# Antibody Fv design against a bacterial nitroreductase

Target nitroreductase, whose residues appear below without a chain prefix: MTAIGWNQKTIEEFHAKQGRGVGPWRDNLLLLTAKGVKSGDEITTPLVFRKDGDHYVVVASKGGAPHHPQWLHNLEANPIVEIELAKDGGTETFKAKAKPIMSGPERDRLYEHLSEVWPGFRDYQQRTERTIPVVVLERVPG

Starting Fv, with VH and VL each numbered sequentially: VH: EVQLVESGGGLVQPGGSLRLSCAASEINFEYDLLRWVRQAPGKGLEWVSDILDSEITSYADSVKGRFSISRDNSKNTMYLQMSDLRAEDTAVYYCARAPYMDVYKLPVWGQGTTVTVSS VL: DIQMTQSPASLSASVGDRVTISCQASQDIDYDLNWYQHKPGRAPKLLIFDADYLYTGVPSRFSGSGSGTHFTLTISSLQPEDIATYYCLQDYSEPPTFGGGTKVEIK

This is the structural model for those sequences.
Amino acid sequence: MTAIGWNQKTIEEFHAKQGRGVGPWRDNLLLLTAKGVKSGDEITTPLVFRKDGDHYVVVASKGGAPHHPQWLHNLEANPIVEIELAKDGGTETFKAKAKPIMSGPERDRLYEHLSEVWPGFRDYQQRTERTIPVVVLERVPG
Amino acid sequence: EVQLVESGGGLVQPGGSLRLSCAASEINFEYDLLRWVRQAPGKGLEWVSDILDSEITSYADSVKGRFSISRDNSKNTMYLQMSDLRAEDTAVYYCARAPYMDVYKLPVWGQGTTVTVSS
Amino acid sequence: DIQMTQSPASLSASVGDRVTISCQASQDIDYDLNWYQHKPGRAPKLLIFDADYLYTGVPSRFSGSGSGTHFTLTISSLQPEDIATYYCLQDYSEPPTFGGGTKVEIK
Repeated sequence: MTAIGWNQKTIEEFHAKQGRGVGPWRDNLLLLTAKGVKSGDEITTPLVFRKDGDHYVVVASKGGAPHHPQWLHNLEANPIVEIELAKDGGTETFKAKAKPIMSGPERDRLYEHLSEVWPGFRDYQQRTERTIPVVVLERVPG
Repeated sequence: EVQLVESGGGLVQPGGSLRLSCAASEINFEYDLLRWVRQAPGKGLEWVSDILDSEITSYADSVKGRFSISRDNSKNTMYLQMSDLRAEDTAVYYCARAPYMDVYKLPVWGQGTTVTVSS
Repeated sequence: DIQMTQSPASLSASVGDRVTISCQASQDIDYDLNWYQHKPGRAPKLLIFDADYLYTGVPSRFSGSGSGTHFTLTISSLQPEDIATYYCLQDYSEPPTFGGGTKVEIK
């Protein structure tokens, strides 16, 4: 999830609380940092996530908006991203390879998997004709 | 259909205080972004404040330190506590909501409540 | 802050005319622009969201276009009930900012 105009406030709260109890998302946020395709700057987006096996999964919902979020385009251009999430008494930061799944049975399975953590995702999909992509994040060494 | 009803407007002297309320009929208000927008006489629309939850709030520079936004999800109500009111705060105040923090739409607005700051 | 510049500030047109209102953002805001219709004494009404999608129940004579920094609202055939002030709003970044408005009148 990305709240339009609220990313900075949410990131500040995430850091103040070490990724726990952040707004209505509670403990279910990570920060994804990707290189902007237009600016070249690193852009950080707070996203609802769920673990699936050894991977982390997020969705490109943009609250059910009919256009894909900019961060999806950024990671398509530069799929090595940085992830920050709560671990132990603080946070952990690591690099991950982002793999978008745009449609199909695996997308459907993972979207439902995430909807168990944030039921609003089901409502978002109903609001738009686009198939909301999921993104699989696989930790990479170093 | 969800309706938003603002209340609490009125005539107040400069330096005074008012508390505006915005009530909704929908029980799942908890996940909504809530917004105050105002329109001074003869002026355009101006954003005033947003709230995601009690700890994630935002204010226009013109009201920072004087206005405080809050919400009570058990009552499906948002509040705007206004203090140190000035003549330039005279406006119709609208509340708006974005269901599930879908701020790019904001399809639900109230009819407005009028605040007049005058001696 | 992102500045939203609307033009024209006002216009007058005949019933049936095609009307175009523009909105310019001071930086790239992707598709994060909404159009609102506001009549005095009434709640603002959402017309177009995410730059170019028509909100449910809005007449099909309204359309939006653009992305990035330049956006337009078009009324294909102006009707008497379209007398209002029209505002663009960006919600790309804080603070959310409105354009200055465009007052539309019938000749």

All structures and effects described here come from prediction, not measurement, and real binding may differ.

Step 1. VH V103I, VL D91E and VL E94L together leave predicted binding about the same as in the starting design, which remains the reference. In CDR-L3, VL L94 packs against G5, W6 and K9, where the glutamate made little contact. However, VL E91 loses the aspartate's packing on I4 and its backbone hydrogen bond with G5, and VH I103 in CDR-H3 finds no steady partner. Gains and losses may cancel.

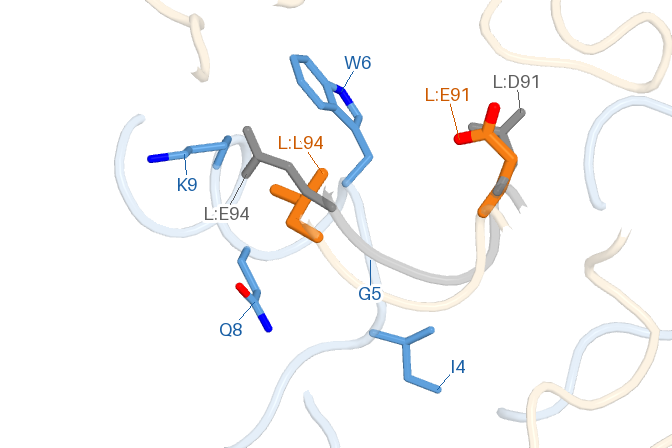
VL E94L and D91E beside target I4, G5, W6, Q8 and K9, with old side chains in gray, new ones in orange and target residues in blue. These views use one predicted model apiece and draw its polar contacts as dashes; a bond that most other predictions lack is treated as absent in the text.

Step 2. The predicted effect of VH S58L, VL D28Q and VL E94I is neutral, and the reference is unchanged. VH L58 in CDR-H2 reaches W6 and K9, and VL I94 rests on G5, both improving on marginal contacts. The uncharged VL Q28 gives up the CDR-L1 salt bridge with K38, which may offset the added nonpolar packing.

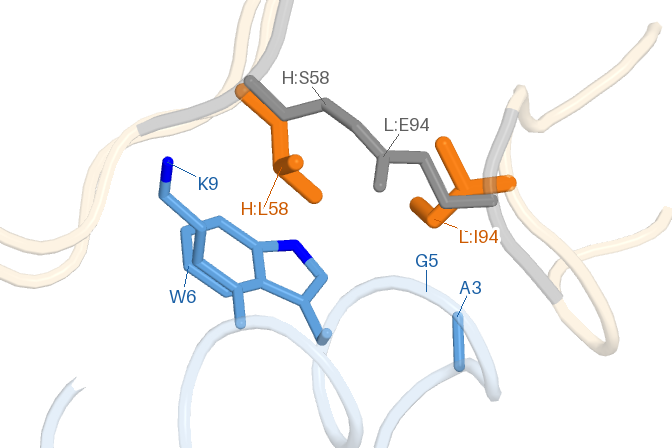
VL E94I and VH S58L with target A3, G5, W6 and K9.

Step 3. With VL D28E, Y31F and D52N, the design performs much like the reference in silico and is not kept. VL E28 preserves the salt bridge with K38, and VL F31 packs on H67 as the tyrosine did. In CDR-L2, VL N52 loses the hydrogen bond to H67, and the VL D30 salt bridge with K62 also goes. This edge appears to tolerate conservative replacements.

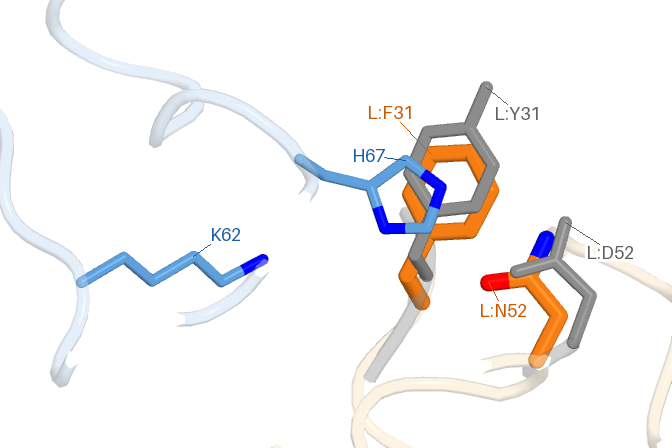
VL Y31F and D52N near target K62 and H67.

Step 4. VH A98V, Y100F and D102S, all in CDR-H3, are predicted to stabilize the complex, and this design becomes the reference. The pose shifts. VH Y100 lay against G120 and Y124, whereas VH F100 packs on W6, P24 and W25, a nonpolar surface suited to a ring without a hydroxyl. VH S102 gives up the salt bridge with R127, VH V98 only grazes W6, and CDR-H2 gains contacts with K9 and E12. The new seating plausibly explains the gain, but no single replacement can be credited.

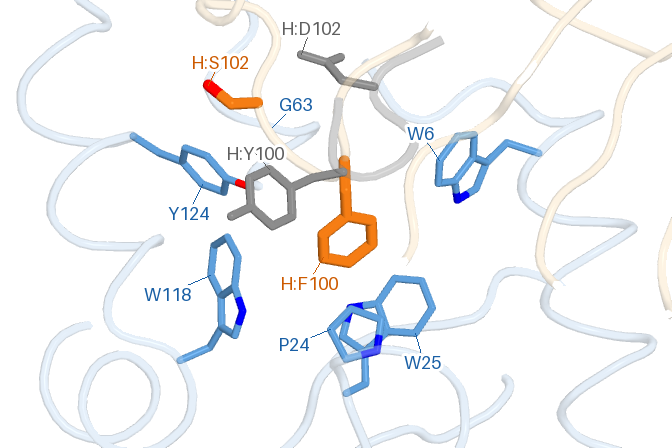
VH Y100F and D102S with target W6, P24, W25, G63, W118 and Y124, the old binder laid onto the new pose.

Step 5. Adding VH V103I and VL E94L gives stronger predicted binding, and both are carried forward. VH I103 keeps the valine's backbone hydrogen bond with G63 and its packing on G64 and A65. VL L94 trades a salt bridge with K9 for packing against that lysine, while staying on G5. The pose shifts again, bringing VH L52 onto P24 and W25. The same pair brought no gain alongside VL D91E in step 1, so its value seems to depend on context, perhaps the remodelled CDR-H3.

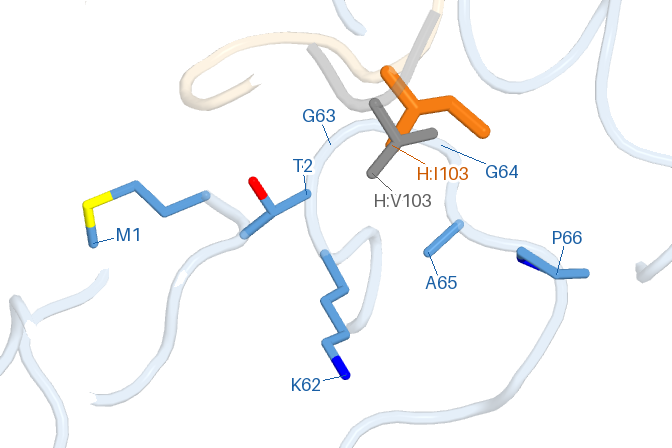
VH V103I beside target M1, T2 and the K62 to P66 loop.

Step 6. VH I56N with VL D50F is predicted to weaken binding sharply, so the reference stays. VH I56 spanned W6, K9 and E13, but the polar asparagine holds only W6. VL D50 paired with K62 and packed on P66, while the phenylalanine, unable to balance the lysine's charge, sits on A65. The pose moves and CDR-H2 loses further contacts. Either replacement could be responsible.

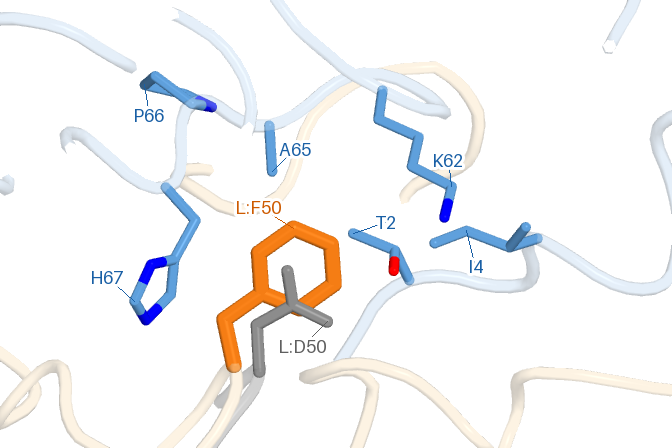
VL D50F with target T2, I4, K62, A65, P66 and H67, the old binder laid onto the new pose.

Step 7. The variant with VH E55S, VL D91E and VL Y92F outperforms the reference in silico and takes its place. VH E55 in CDR-H2 formed a salt bridge with K17 but also sat close to the like charge of E13. Serine gives up the bridge and hydrogen-bonds to E13 instead. VL E91 and VL F92 retain their predecessors' backbone hydrogen bonds to the I4 and G5 stretch. Relief of repulsion is the most visible explanation, although it is not tested alone.

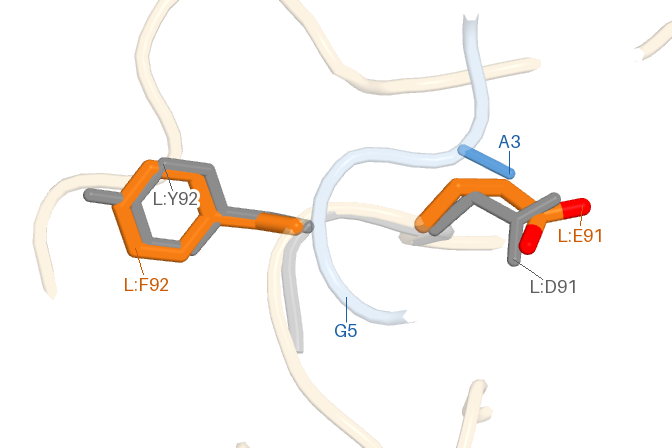
VL D91E and Y92F beside target A3 and G5.

Step 8. For VH S55E, VH I56L and VL E91D, the predicted effect is negative, and none is kept. VH E55 regains K17 but again crowds E13. VH L56 touches the same residues as the isoleucine, VL D91 keeps the same backbone bonds, and VH F100 loses its packing on T2. The result fits a preference for a neutral residue at VH 55, though the other replacements may contribute.

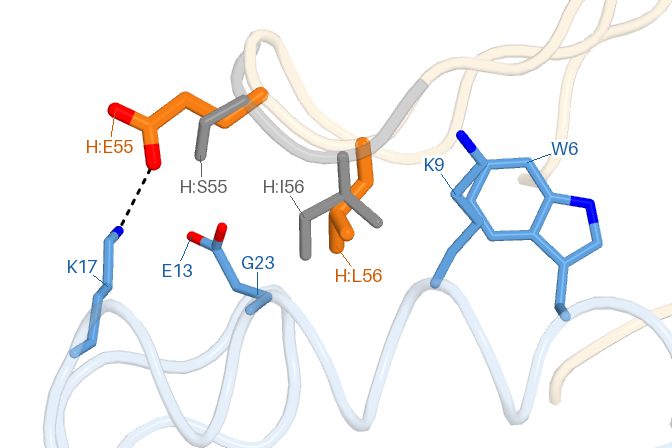
VH I56L and S55E with target W6, K9, E13, K17 and G23.

Step 9. VH T57M, VL D52L and VL Y53E are predicted to destabilize the complex substantially and are dropped. Leucine cannot make the VL D52 hydrogen bond to H67 and hardly reaches it. VL E53 still meets P66, but a carboxylate is probably a poorer partner for proline than an aromatic ring. VH M57 is as peripheral as the threonine was. Farther away, VH F100 loses its hydrogen bonds and packing with T2, which these local changes do not readily explain.

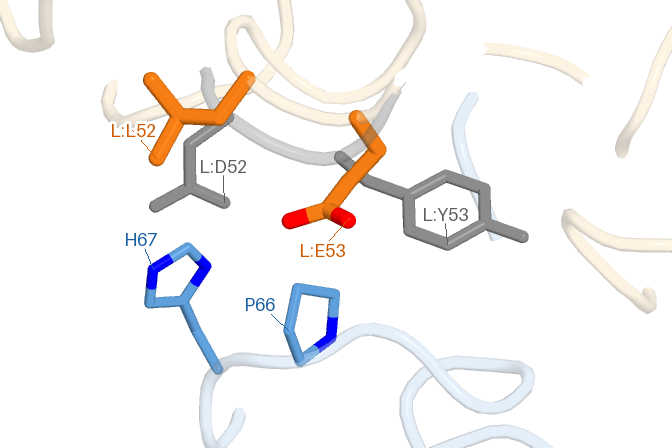
VL D52L and Y53E beside target P66 and H67.

Step 10. Predicted binding is far weaker with VH F100S, I103L and Y104G, and the reference holds. VH F100 engaged T2, A3, W6 and W25, whereas serine only brushes G63. VH L103 loses the hold on G63 to A65. Glycine removes the VH Y104 ring that packed on G64 and R127, along with its hydrogen bonds to the backbone of G64 and T128. Stripping both aromatic side chains likely leaves CDR-H3 without its anchors.

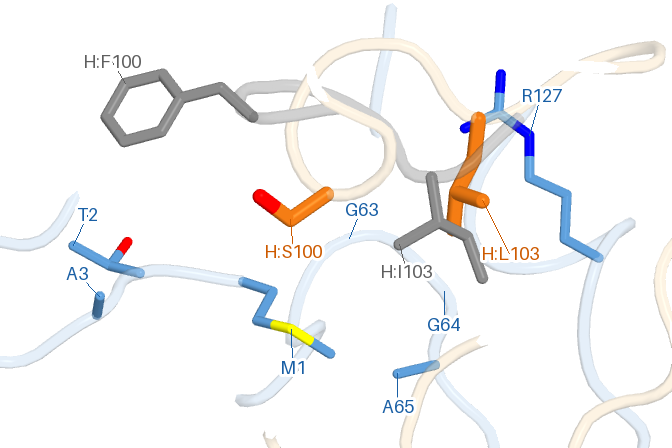
VH F100S and I103L with target M1 to A3, G63 to A65 and R127.

Step 11. The combination of VH D53T, VH Y104W and VL L94Q underperforms by a wide margin in silico and is set aside. VH T53 removes a like charge near E13, yet any benefit is outweighed. VH W104 packs on G64, Y124 and R127 without the tyrosine's hydrogen bonds, suggesting that aromatic bulk alone is insufficient. The polar VL Q94 keeps G5 but loses the leucine's contact with K9.

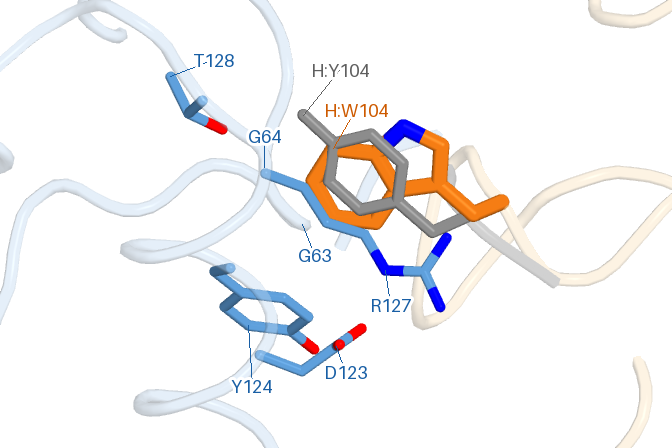
VH Y104W among target G63, G64, D123, Y124, R127 and T128.

Step 12. VH I51M, VL Y31G and VL Y53R have a strongly negative predicted effect, leaving the reference in place. No reliable pose emerges, so only the old contacts can be read. VL Y31 packed on H67 and VL Y53 on P66, while VH I51 was marginal to the interface. Losing both rings may uncover this target loop, and arginine adds positive charge to a region that faces K62.

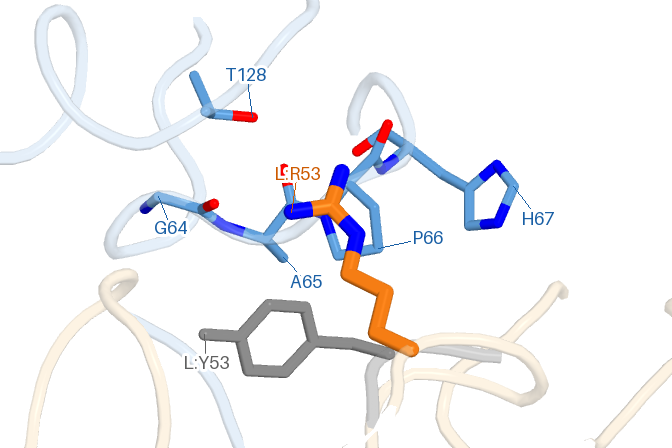
VL Y53R with target G64 to H67 and T128, the variant laid onto the earlier design's pose.

Step 13. VL D32M and D52K are predicted to weaken binding greatly, and neither is retained. VL M32 packs on I4 in place of the salt bridge with K62. VL K52 has no steady contact where the aspartate hydrogen-bonded to H67, and CDR-H3 loses hydrogen bonds to T2. Removing acids while adding a base probably spoils the charge match with the K62 loop.

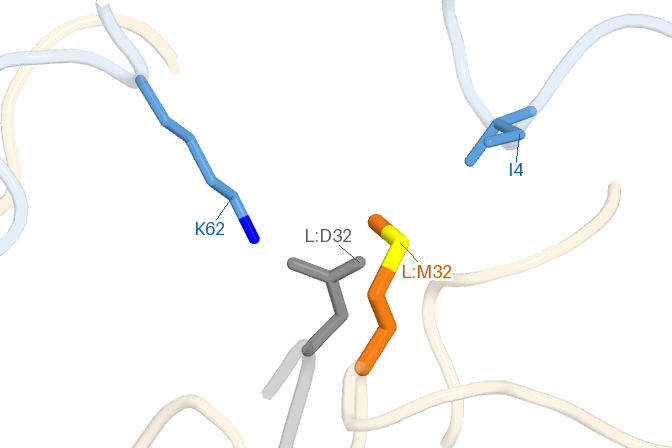
VL D32M beside target I4 and K62.

Step 14. With VH I56E, VH M101W and VL D50I, predicted binding is much weaker, and the reference stands. The variant cannot be placed with confidence, so any explanation is tentative. Glutamate would put an acid where VH I56 packed on E13, and tryptophan may be too large for the space VH M101 fills against P24 and W25. VL I50 cannot form the salt bridge with K62.

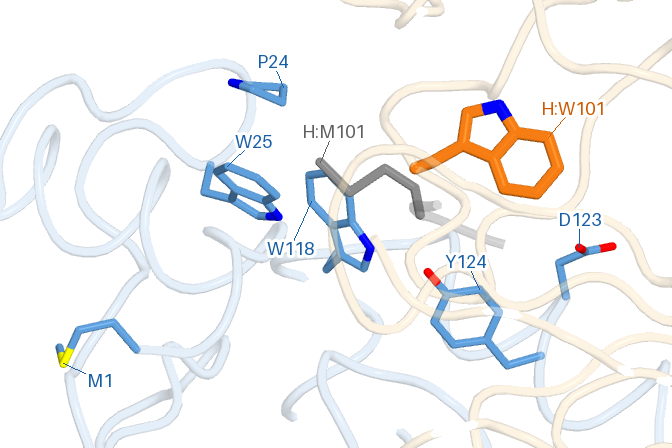
VH M101W with target M1, P24, W25, W118, D123 and Y124.

Step 15. VH Y31R, L52Q and Y104R are predicted to destabilize the complex severely and are not carried forward. In CDR-H1, VH R31 still packs on P24 but brings a like charge close to R26. VH Q52 keeps the leucine's contacts with W6, P24 and W25, though an amide presumably suits that nonpolar patch less well. VH R104 loses the tyrosine's hydrogen bonds and only skims D123, Y124 and R127. CDR-H3 again loses hydrogen bonds to T2.

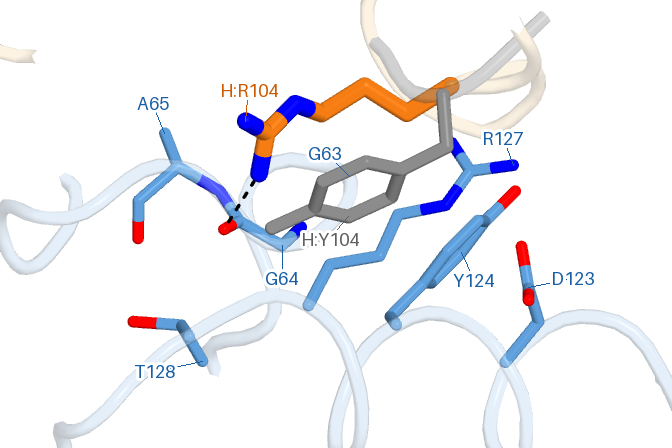
VH Y104R with target G63 to A65, D123, Y124, R127 and T128.

Step 16. Pairing VH Y104R with VL D50Y heavily underperforms the reference in silico, and the pair is discarded. VL Y50 packs on M1, K62, A65 and P66 and hydrogen-bonds to the K62 backbone, but the salt bridge is gone. VH R104 again makes only glancing contact, with D123 and R127, and CDR-H3 hydrogen bonds to T2 are lost. Broader packing apparently does not make up for the missing polar contacts.

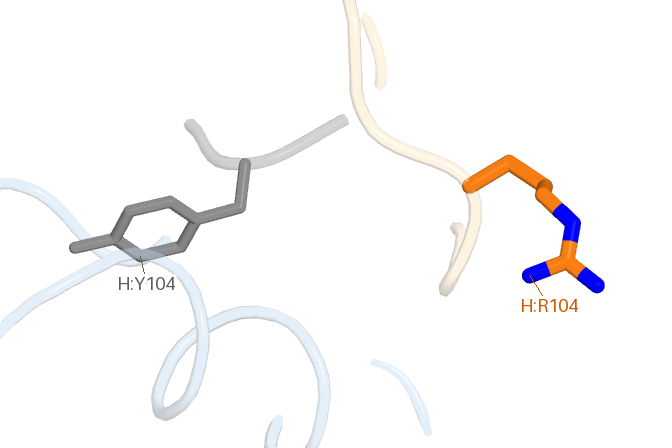
VH Y104R, with the old binder laid onto the new pose and no target residue close enough to draw.

Step 17. The predicted effect of VH L52A, VH Y104I and VL L94R is strongly negative, so the reference is unchanged. The pose is too uncertain to assign new contacts. Alanine is probably too short to span W6, P24 and W25 as VH L52 did, and isoleucine lacks the ring and hydroxyl of VH Y104. VL R94 would put a positive charge where the leucine packed on K9.

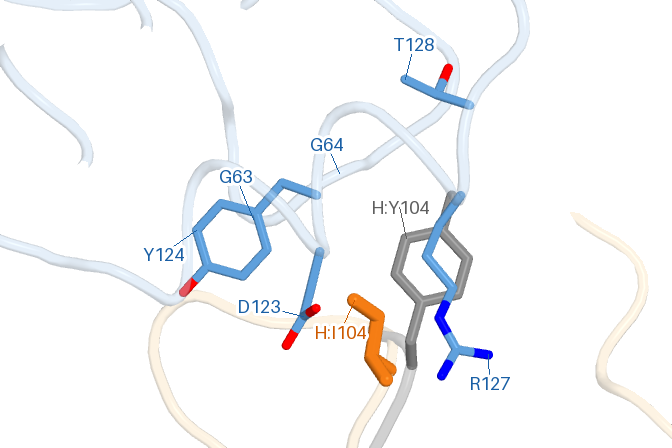
VH Y104I with target G63, G64, D123, Y124, R127 and T128.

The best design is the reference from step 7, with far stronger predicted binding than the start and a confidently modelled interface. It carries VH E55S, A98V, Y100F, D102S and V103I, and VL D91E, Y92F and E94L.

Final Fv: VH: EVQLVESGGGLVQPGGSLRLSCAASEINFEYDLLRWVRQAPGKGLEWVSDILDSSITSYADSVKGRFSISRDNSKNTMYLQMSDLRAEDTAVYYCARVPFMSIYKLPVWGQGTTVTVSS VL: DIQMTQSPASLSASVGDRVTISCQASQDIDYDLNWYQHKPGRAPKLLIFDADYLYTGVPSRFSGSGSGTHFTLTISSLQPEDIATYYCLQEFSLPPTFGGGTKVEIK

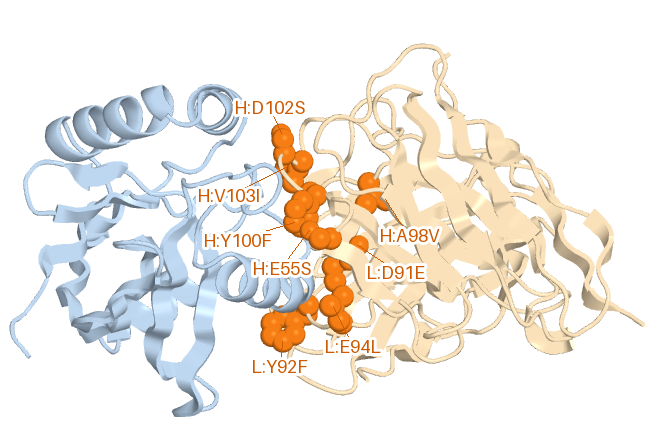
The whole final complex, with the target in pale blue, the binder in pale orange and side chains that differ from the start as orange spheres.

The predictions favor a nonpolar core against W6, P24 and W25, built from phenylalanine at VH 100, leucine at VH 52 and methionine at VH 101. Beside it, aliphatic residues at VH 56 and VL 94 cover K9, and a small neutral residue at VH 55 suits E13. Backbone hydrogen bonds hold the target's N-terminal stretch through VH P99, VH F100, VL E91 and VL F92, while VH I103 holds G63. The loss of hydrogen bonds to T2 recurs among the designs with the weakest predicted binding.

The predictions also favor tyrosine at VH 104, which combines packing with hydrogen bonds to G64 and T128. Along the K62 to H67 loop, they favor acids at VL 32 and VL 50, a small polar residue at VL 52, and aromatic rings at VL 31 and VL 53. Every variant that replaces VH Y104 or VL D50 fares far worse in silico, although, as throughout, the replacements come in groups and individual effects are inferred. The changes to avoid are shrinking the core side chains, trading the acids at K62 for extra packing, adding negative charge beside E13, and placing positive charge near K9, R26, K62 or R127.